The target was a cupin domain-containing protein from Phenylobacterium.

Target sequence: MAHLAVKNVSTLNLASLAQELSGAWGRSVLGDVGGVKLKLFRTDGQGLDPEVHEDWAEALLMVEGDLTLVLDGEDVRLSAGDLQLIPAGCVHAIRPGAKAAFLLFDPEP

Starting nanobody sequence (both chains numbered sequentially): QVQLVESGGGLVQAGGTLKLSCAASGSISSFKSIAWYRQAPGKQRELVASIIGRGTLYYADSVKGRFTISKDNAENTLYLRMNSLKPEDTAVYYCKAGPSSSFGRDGYWGQGTQVTVSS

The predicted pose of the binder on its target:
């Protein structure tokens, strides 16, 4: 039973964990579900310059605060509780000035 | 560690052309983002143009149609050709080779080259 190897069944509070992260893109890899990594990030003003991943999609779940995600040139304002899919091949960025934390789902180690 | 060195800056009249070069001390072909930034006096550093993913080009709105980013992987060199220069383009221009991951990684920065556009 390959996925019975999930060793950490502890309940995690994302907001509490996020407060322990550096505001300078602090990150914590929380787990792996079927090849998808669960990564917690925090920013206190830093943006993300445009990126693209041709071979995979990502999902971004807002945990705390607000940020503006740019998807193929269109601004999307996200707040805590919002879930945003970023399709493969979609150029995306995060505008600077955000004070936020989010959970990122992608296959990248 | 990759070192980046910019060159090609200088003084030019409005409407003029410059070509900036960024020589890398190592391979840049594996980075997911390589880019030109600029910083004018008293302003925050801003992205000008980048090559991302498998070669997707990005340009800031203020430079679209006037600037062209390119690279030469064999020479490990990034270029920025700047046409129709305006006084608003006056800034120190920086080269950056970005991280291999989406978030949370710093890239490598050059020391910058000054571009001054006189009216």
């Amino acid at each position: 039973m390959a996925h019975l190897a999930v060793k950490n069944v502890s309940t995690l509070n994302l907001a509490s964990l996020a407060q322990e992260l550096s505001g300078a893109w602090g990150r914590s890899v929380l787990g792996d579900v079927g090849g998808v990594k669960l990564k917690l990030f925090r920013t206190d003003g830093q943006g993300l310059d445009p990126e693209v991943h041709e071979d995979w999609a990502e999902a971004l779940l807002m945990v705390e605060g607000d940020l503006t995600l740019v998807l193929d040139g269109e601004d999307v304002r996200l707040s805590a509780g919002d879930l945003q899919l970023i399709p493969a091949g979609c150029v995306h960025a995060i505008r600077p000035g955000a004070k936020a934390a989010f959970l990122l789902f992608d296959p990248e180690p | 560690q990759v070192q980046l060195v910019e060159s090609g800056g200088g003084l030019v009249q409005a409407g003029g052309t410059l070509k900036l070069s960024c020589a890398a001390s190592g391979s840049i072909s594996s980075f997911k983002s390589i880019a030109w930034y600029r910083q004018a006096p008293g302003k925050q550093r801003e992205l000008v143009a980048s090559i991302i993913g498998r070669g997707t080009l990005y340009y800031a709105d203020s430079v679209k149609g006037r600037f062209t980013i390119s690279k030469d992987n064999a020479e490990n060199t990034l270029y920025l050709r700047m046409n129709s220069l305006k006084p608003e383009d006056t800034a120190v221009y920086y080269c950056k080779a970005g991280p291999s991951s989406s978030f949370g990684r710093d890239g490598y920065w050059g020391q910058g080259t000054q571009v001054t556009v006189s009216s």

All structures and effects described here came from a structure prediction model and may not reflect real binding.

## Variant 1

Binding with the nanobody mutations Ile52 to Leu, Ser102 to Gly and Gly104 to Lys was predicted to worsen. In CDR2, Ile52 had packed against target Pro50, Glu51, Val52 and Val91, whereas leucine reached only Pro50 and Glu51. In CDR3, Gly102 still hydrogen-bonded to target Glu108, through its backbone, and Lys104 met target Leu48. The reduced CDR2 packing may have outweighed that gain.

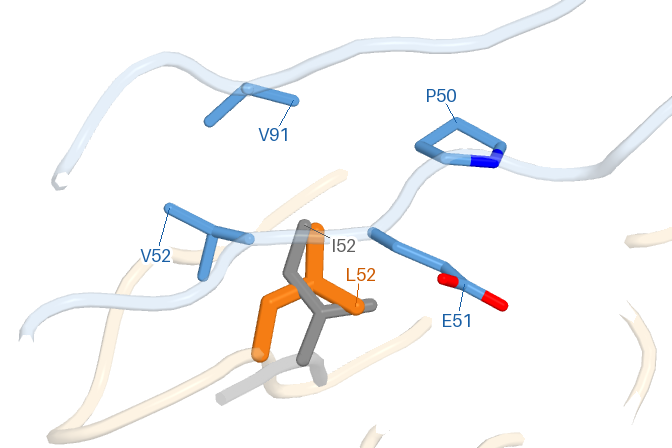
Ile52 to Leu near target Pro50, Glu51, Val52 and Val91, with the old side chain gray, the new one orange and target residues blue. Here and below, any dashes link polar atoms that lie close in one sampled model; only those that persist from model to model count as bonds in the text.

## Variant 2

Scoring of Gly53 to Lys, Ser100 to Gly and Ser102 to Pro placed the variant far below the parent sequence in predicted binding. The model found no reliable arrangement for the complex. Proline cannot donate a hydrogen bond to target Glu108 as Ser102 could, but no mutation could be singled out.

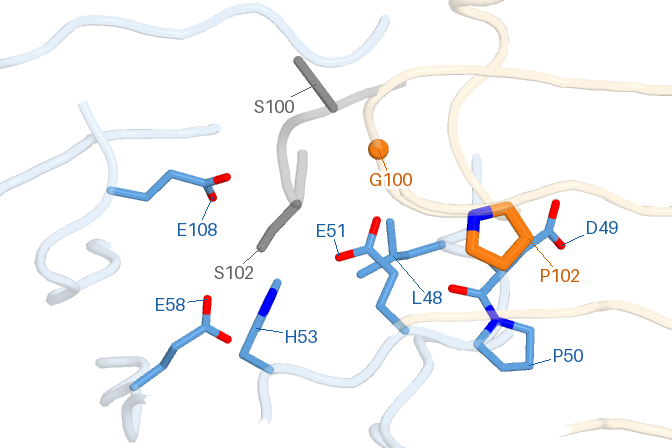
Ser102 to Pro and Ser100 to Gly, laid onto the parent's pose near target Glu51, His53, Glu58 and Glu108.

## Variant 3

Thr56 to Ser, in the binder's CDR2, brought predicted binding down relative to the parent sequence. Removing the methyl group ended a light contact with target Val91, while binder Ser102 gained a hydrogen bond to target Asp106. These small changes did not clearly explain the decline.

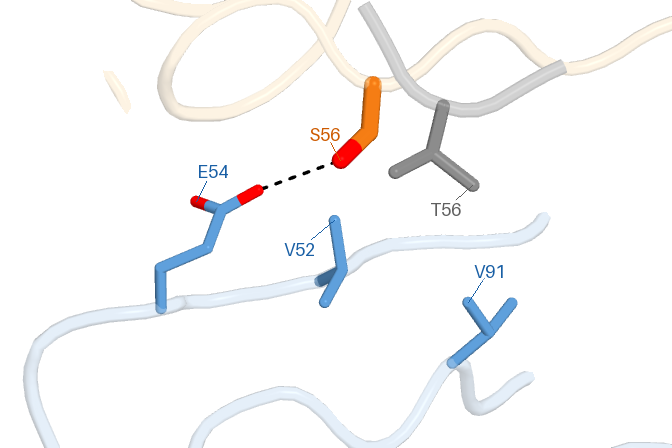
Thr56 to Ser beside target Val52, Glu54 and Val91.

## Variant 4

With Ser33 to Ile, Gly98 to Gln and Ser100 to Arg introduced, the binder's predicted affinity rose. Ile33 brought CDR1 against target Glu51, and Arg100 lay against target Glu108, which serine had only grazed. Gln98 made no lasting contact. Nearby, binder Ser101 gained a backbone hydrogen bond to target Glu108, and binder Arg105 met target Trp25. Longer side chains plausibly extended the interface, and all three mutations were carried forward.

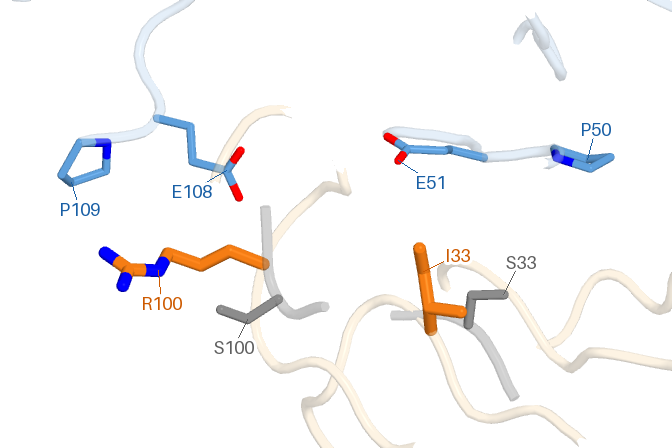
Ser100 to Arg and Ser33 to Ile with target Pro50, Glu51, Glu108 and Pro109.

## Variant 5

Binding with Gly104 to Val was predicted to improve, and this variant became the parent sequence. Valine only brushed target Leu48 and Glu51, but binder Ser102 gained hydrogen bonds to target Glu58 and Asp106, while the new Ile33 and Ser101 contacts receded. Because valine restricts the backbone more than glycine, it may have acted by shaping CDR3.

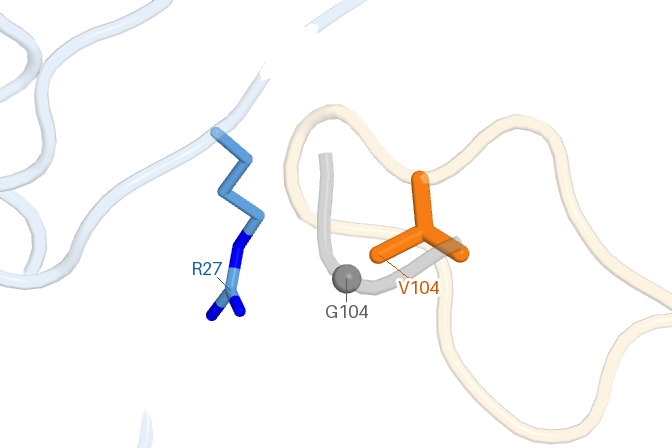
Gly104 to Val near target Arg27.

## Variant 6

Ser101 to Leu, Ser102 to Glu and Phe103 to His together scored far below the parent sequence in predicted binding. Phe103 had occupied a largely hydrophobic pocket including target Phe41, Leu48, Leu60, Ile86, Ile94, Phe102 and Leu104, and the more polar histidine held no stable contact. Glu102 lost serine's hydrogen bonds, probably being repelled by the target's acidic residues. Leu101 packed against target Glu51 and His53, apparently too little to compensate.

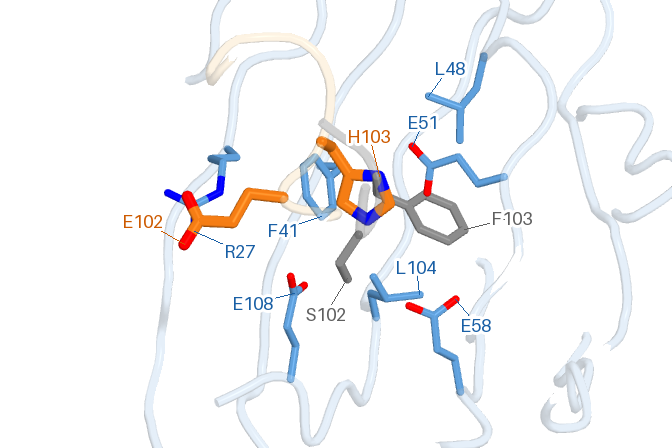
Phe103 to His and Ser102 to Glu with target Phe41, Leu48, Glu58, Leu104 and Glu108.

## Variant 7

Thr56 to Lys, Tyr58 to Phe and Arg105 to Met on the binder lowered predicted binding sharply. Lys56 reached target Val91, and Phe58 preserved the packing against target Pro50. Met105 stayed against target Trp25 but lacked arginine's hydrogen bond to the backbone of target Gly47. Binder Phe103 also lost its backbone hydrogen bond to target Trp25, suggesting a less well seated CDR3.

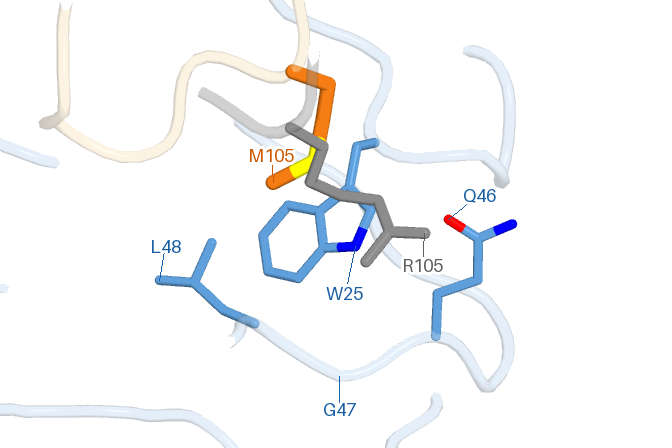
Arg105 to Met beside target Trp25, Gln46, Gly47 and Leu48.

## Variant 8

With Ser101 to Gly introduced, the predicted affinity fell steeply. The serine's hydrogen bond to target His53 disappeared, as did the backbone bond between binder Phe103 and target Trp25. In this parent sequence, the serine seemed to help hold CDR3 in place.

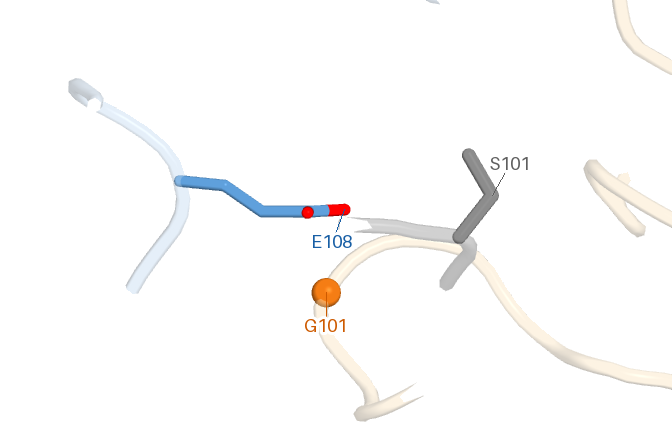
Ser101 to Gly near target Glu108, with the parent binder laid onto the new pose.

## Variant 9

Binding with Ser102 to Asn, Val104 to Lys and Arg105 to Ile was predicted to weaken. Asn102 exchanged serine's hydrogen bonds to target Glu58 and Asp106 for a backbone bond to target Glu51. Lys104 took over contacts with target Trp25 and Gly47, leaving Ile105 without a partner. Binder Phe103 lost its backbone hydrogen bonds, so the rearrangement probably cost more than it supplied.

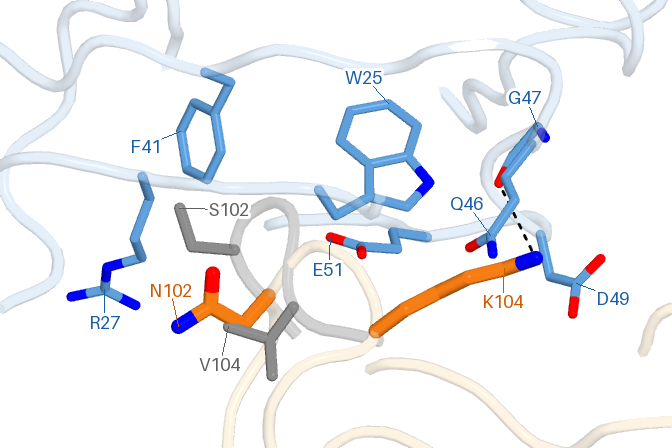
Ser102 to Asn and Val104 to Lys with target Trp25, Gly47 and Glu51.

## Variant 10

Scoring of Ser101 to Gly, Val104 to Ser and Arg105 to Pro put predicted binding below that of the parent sequence. Pro105 retained contact with target Trp25 but not Gln46 or Gly47, and Ser104 merely grazed target Glu51. The hydrogen bonds from binder position 101 to target His53 and from binder Phe103 to target Trp25 were again absent, consistent with a looser loop.

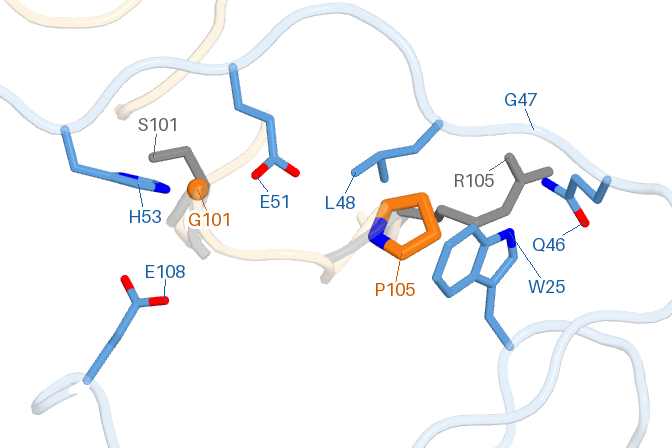
Arg105 to Pro and Ser101 to Gly with target Trp25, Gln46, Gly47 and His53.

## Variant 11

Ile33 to Thr, Phe103 to Met and Val104 to Gly on the binder reduced predicted binding. Thr33 and Gly104 made only glancing contacts. Methionine entered the pocket but missed target Leu60, Ile86, His92 and Ile94, suggesting that a flexible chain filled it less well than a ring. The binder also shifted, and its Ser102 left target Glu58 and Asp106 for Glu51.

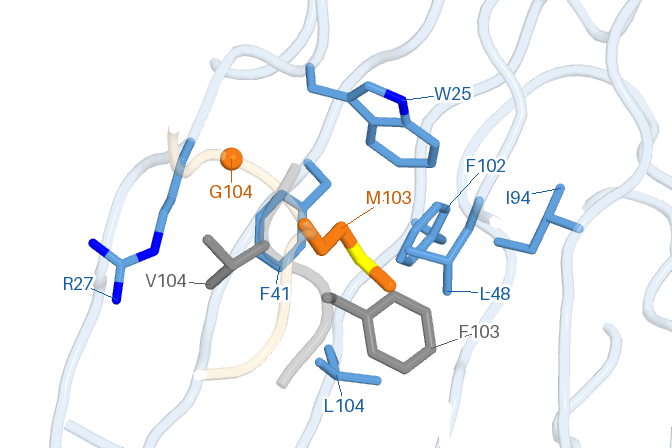
Phe103 to Met and Val104 to Gly with target Trp25, Phe41, Leu48, Ile94, Phe102 and Leu104.

## Variant 12

With Ile28 to Leu introduced in CDR1, the predicted affinity dropped markedly. Neither side chain had a persistent contact with the target, yet binder Ser102 lost its hydrogen bond to target Asp106, and binder Phe103 its bond to target Trp25. The effect was presumably indirect, and the contacts did not reveal its route.

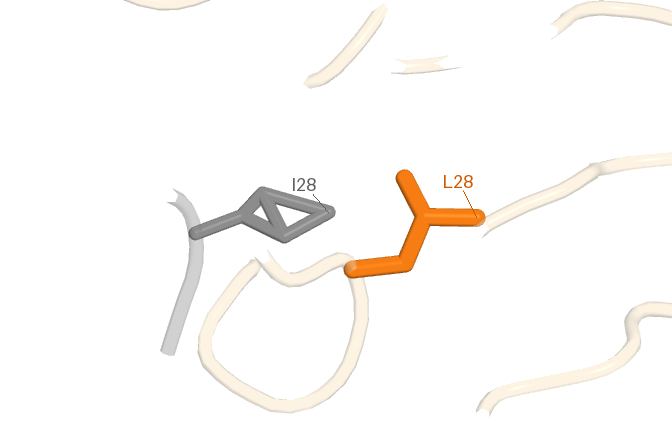
Ile28 to Leu, with the parent binder laid onto the new pose and no target residue close enough to draw.

## Variant 13

Binding with Ile52 to Leu, Ser101 to Gly and Phe103 to Met was predicted to worsen greatly. Leu52 again missed target Val52 and Val91, Gly101 traded the bond to target His53 for a backbone bond to Glu108, and Met103 reached only target Phe41, Leu48 and Leu104. Packing thus thinned in both CDR2 and CDR3, a likely cause of the decline.

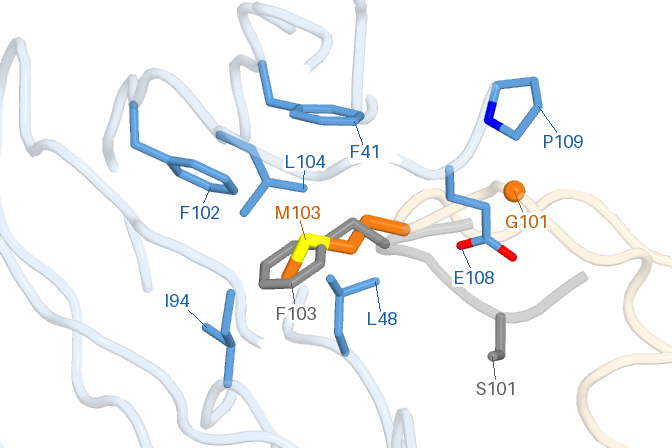
Phe103 to Met and Ser101 to Gly with target Phe41, Leu48, Leu104 and Glu108.

## Variant 14

Ser102 to Arg, Phe103 to Tyr and Arg105 to Gln scored below the parent sequence in predicted binding. Arg102 reached into the pocket and formed salt bridges with target Glu51, Glu58, Asp106 and Glu108. Tyr103 lay outside it, against target Arg27, and Gln105 lost arginine's contacts. Charge pairing apparently failed to make up for the buried phenyl ring, although the effect of the tyrosine hydroxyl was not isolated.

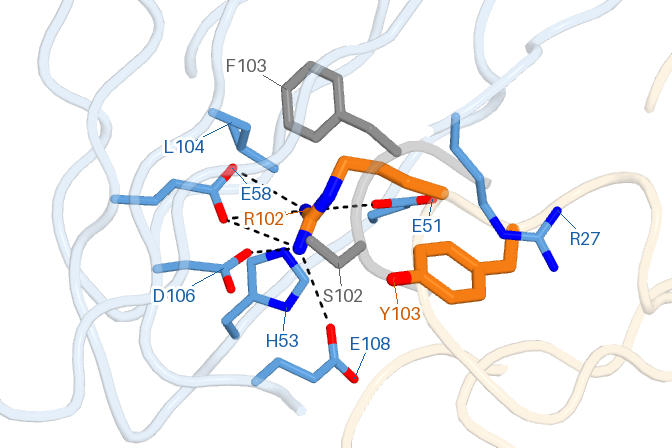
Ser102 to Arg and Phe103 to Tyr near target Arg27, Glu51, Glu58, Asp106 and Glu108, with the parent binder laid onto the new pose.

## Variant 15

Ile33 to Thr, Ile52 to Val and Ser102 to Gly on the binder left predicted binding far weaker. The model could not place this variant with confidence. Each mutation shortened a side chain facing the target, and glycine removed the hydroxyl suited to target Glu58 and Asp106, but their separate effects remained unknown.

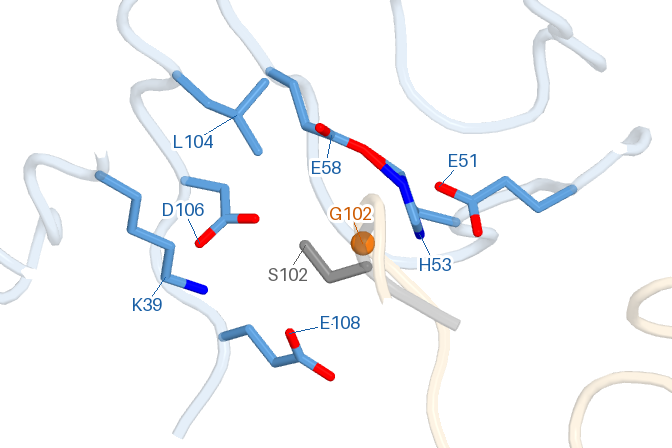
Ser102 to Gly with target Glu51, His53, Glu58, Asp106 and Glu108.

## Variant 16

With Lys32 to Gly, Ser101 to Gly and Arg105 to Ile introduced, the predicted affinity rose, and all three were carried forward. Position 32 made no lasting contact before or after. Ile105 packed against target Trp25 and Gln46, and binder Ile33 returned to target Glu51. Binder Ser102 took over the hydrogen bond to target His53, while binder Phe103 kept its backbone bond to target Trp25. This may explain why Gly101, costly alone, was tolerated here.

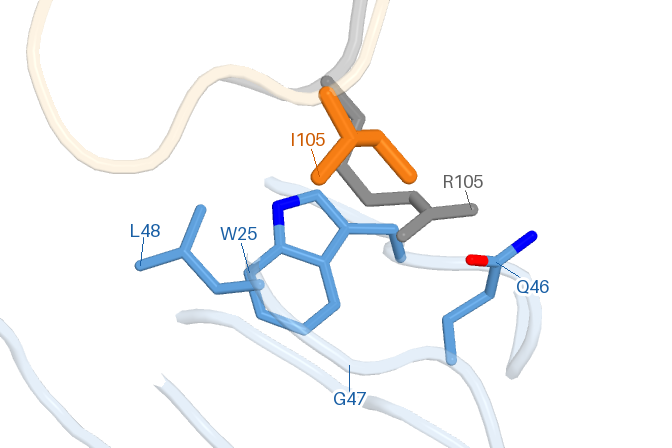
Arg105 to Ile beside target Trp25, Gln46, Gly47 and Leu48.

## Variant 17

Binding with Ile52 to Arg was predicted to worsen substantially. Arginine hydrogen-bonded to target His53 and the Val52 backbone and met target Trp56, but abandoned isoleucine's packing. The binder shifted, separating its framework Tyr37 from target Asp49 and its Ile33 from target Glu51. The long, charged side chain seemed poorly suited to a patch that a compact, branched one had fitted.

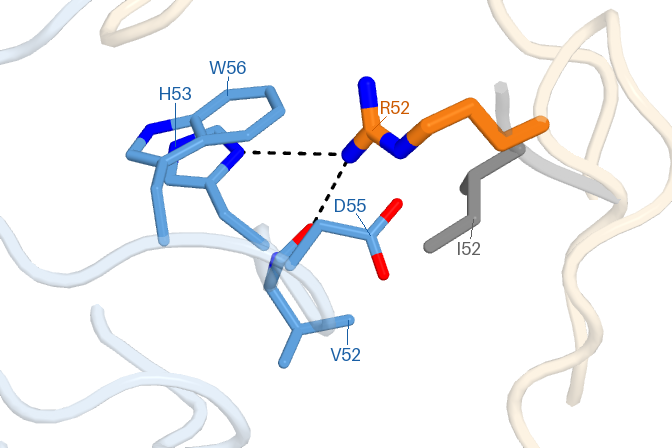
Ile52 to Arg near target Val52, His53, Asp55 and Trp56, with the parent binder laid onto the new pose.

## The final design and the target's preferences

Variant 16 was the best design overall, with a confidently modelled interface and predicted binding far above that of the starting nanobody. It combined the mutations of variants 4, 5 and 16.

Final sequence: QVQLVESGGGLVQAGGTLKLSCAASGSISSFGIIAWYRQAPGKQRELVASIIGRGTLYYADSVKGRFTISKDNAENTLYLRMNSLKPEDTAVYYCKAQPRGSFVIDGYWGQGTQVTVSS

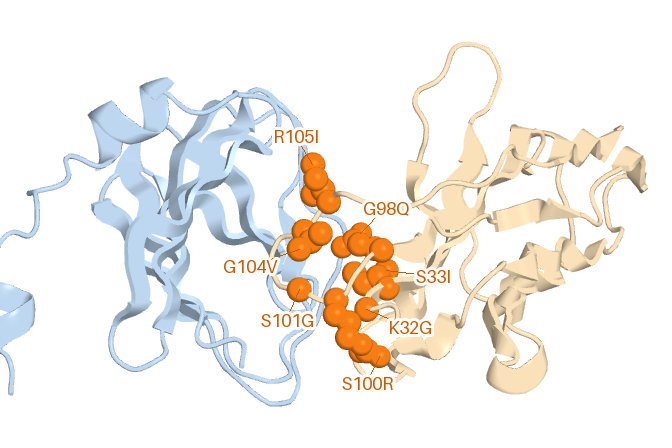
The final complex, with the target pale blue, the binder pale orange and side chains that differ from the start shown as orange spheres.

The predictions favored phenylalanine at binder position 103, filling the target's hydrophobic pocket and hydrogen-bonding through its backbone to target Trp25 and Glu51. Beside it, they favored a small hydrogen-bonding serine at 102, facing target His53 and Glu58, and valine over glycine at 104. Isoleucine at 105 could cover target Trp25, although it and Gly101 were beneficial only in one combination, which included Gly32.

Along the target loop from Asp49 to Asp55, the model favored isoleucine at binder position 52, with Ile33 against target Glu51. Binder Tyr37 hydrogen-bonded to target Asp49, binder Leu47 and Tyr58 covered target Pro50, and binder Arg54 formed a salt bridge with target Asp55. Of these supporting residues, only Tyr58 was ever varied.

The predictions disfavored every variant that replaced Ile52, Ser102 or Phe103, even when new salt bridges formed, though most of those mutations came in groups. They also argued against removing the Ser101 hydroxyl on its own, and against the seemingly conservative mutations Ile28 to Leu and Thr56 to Ser.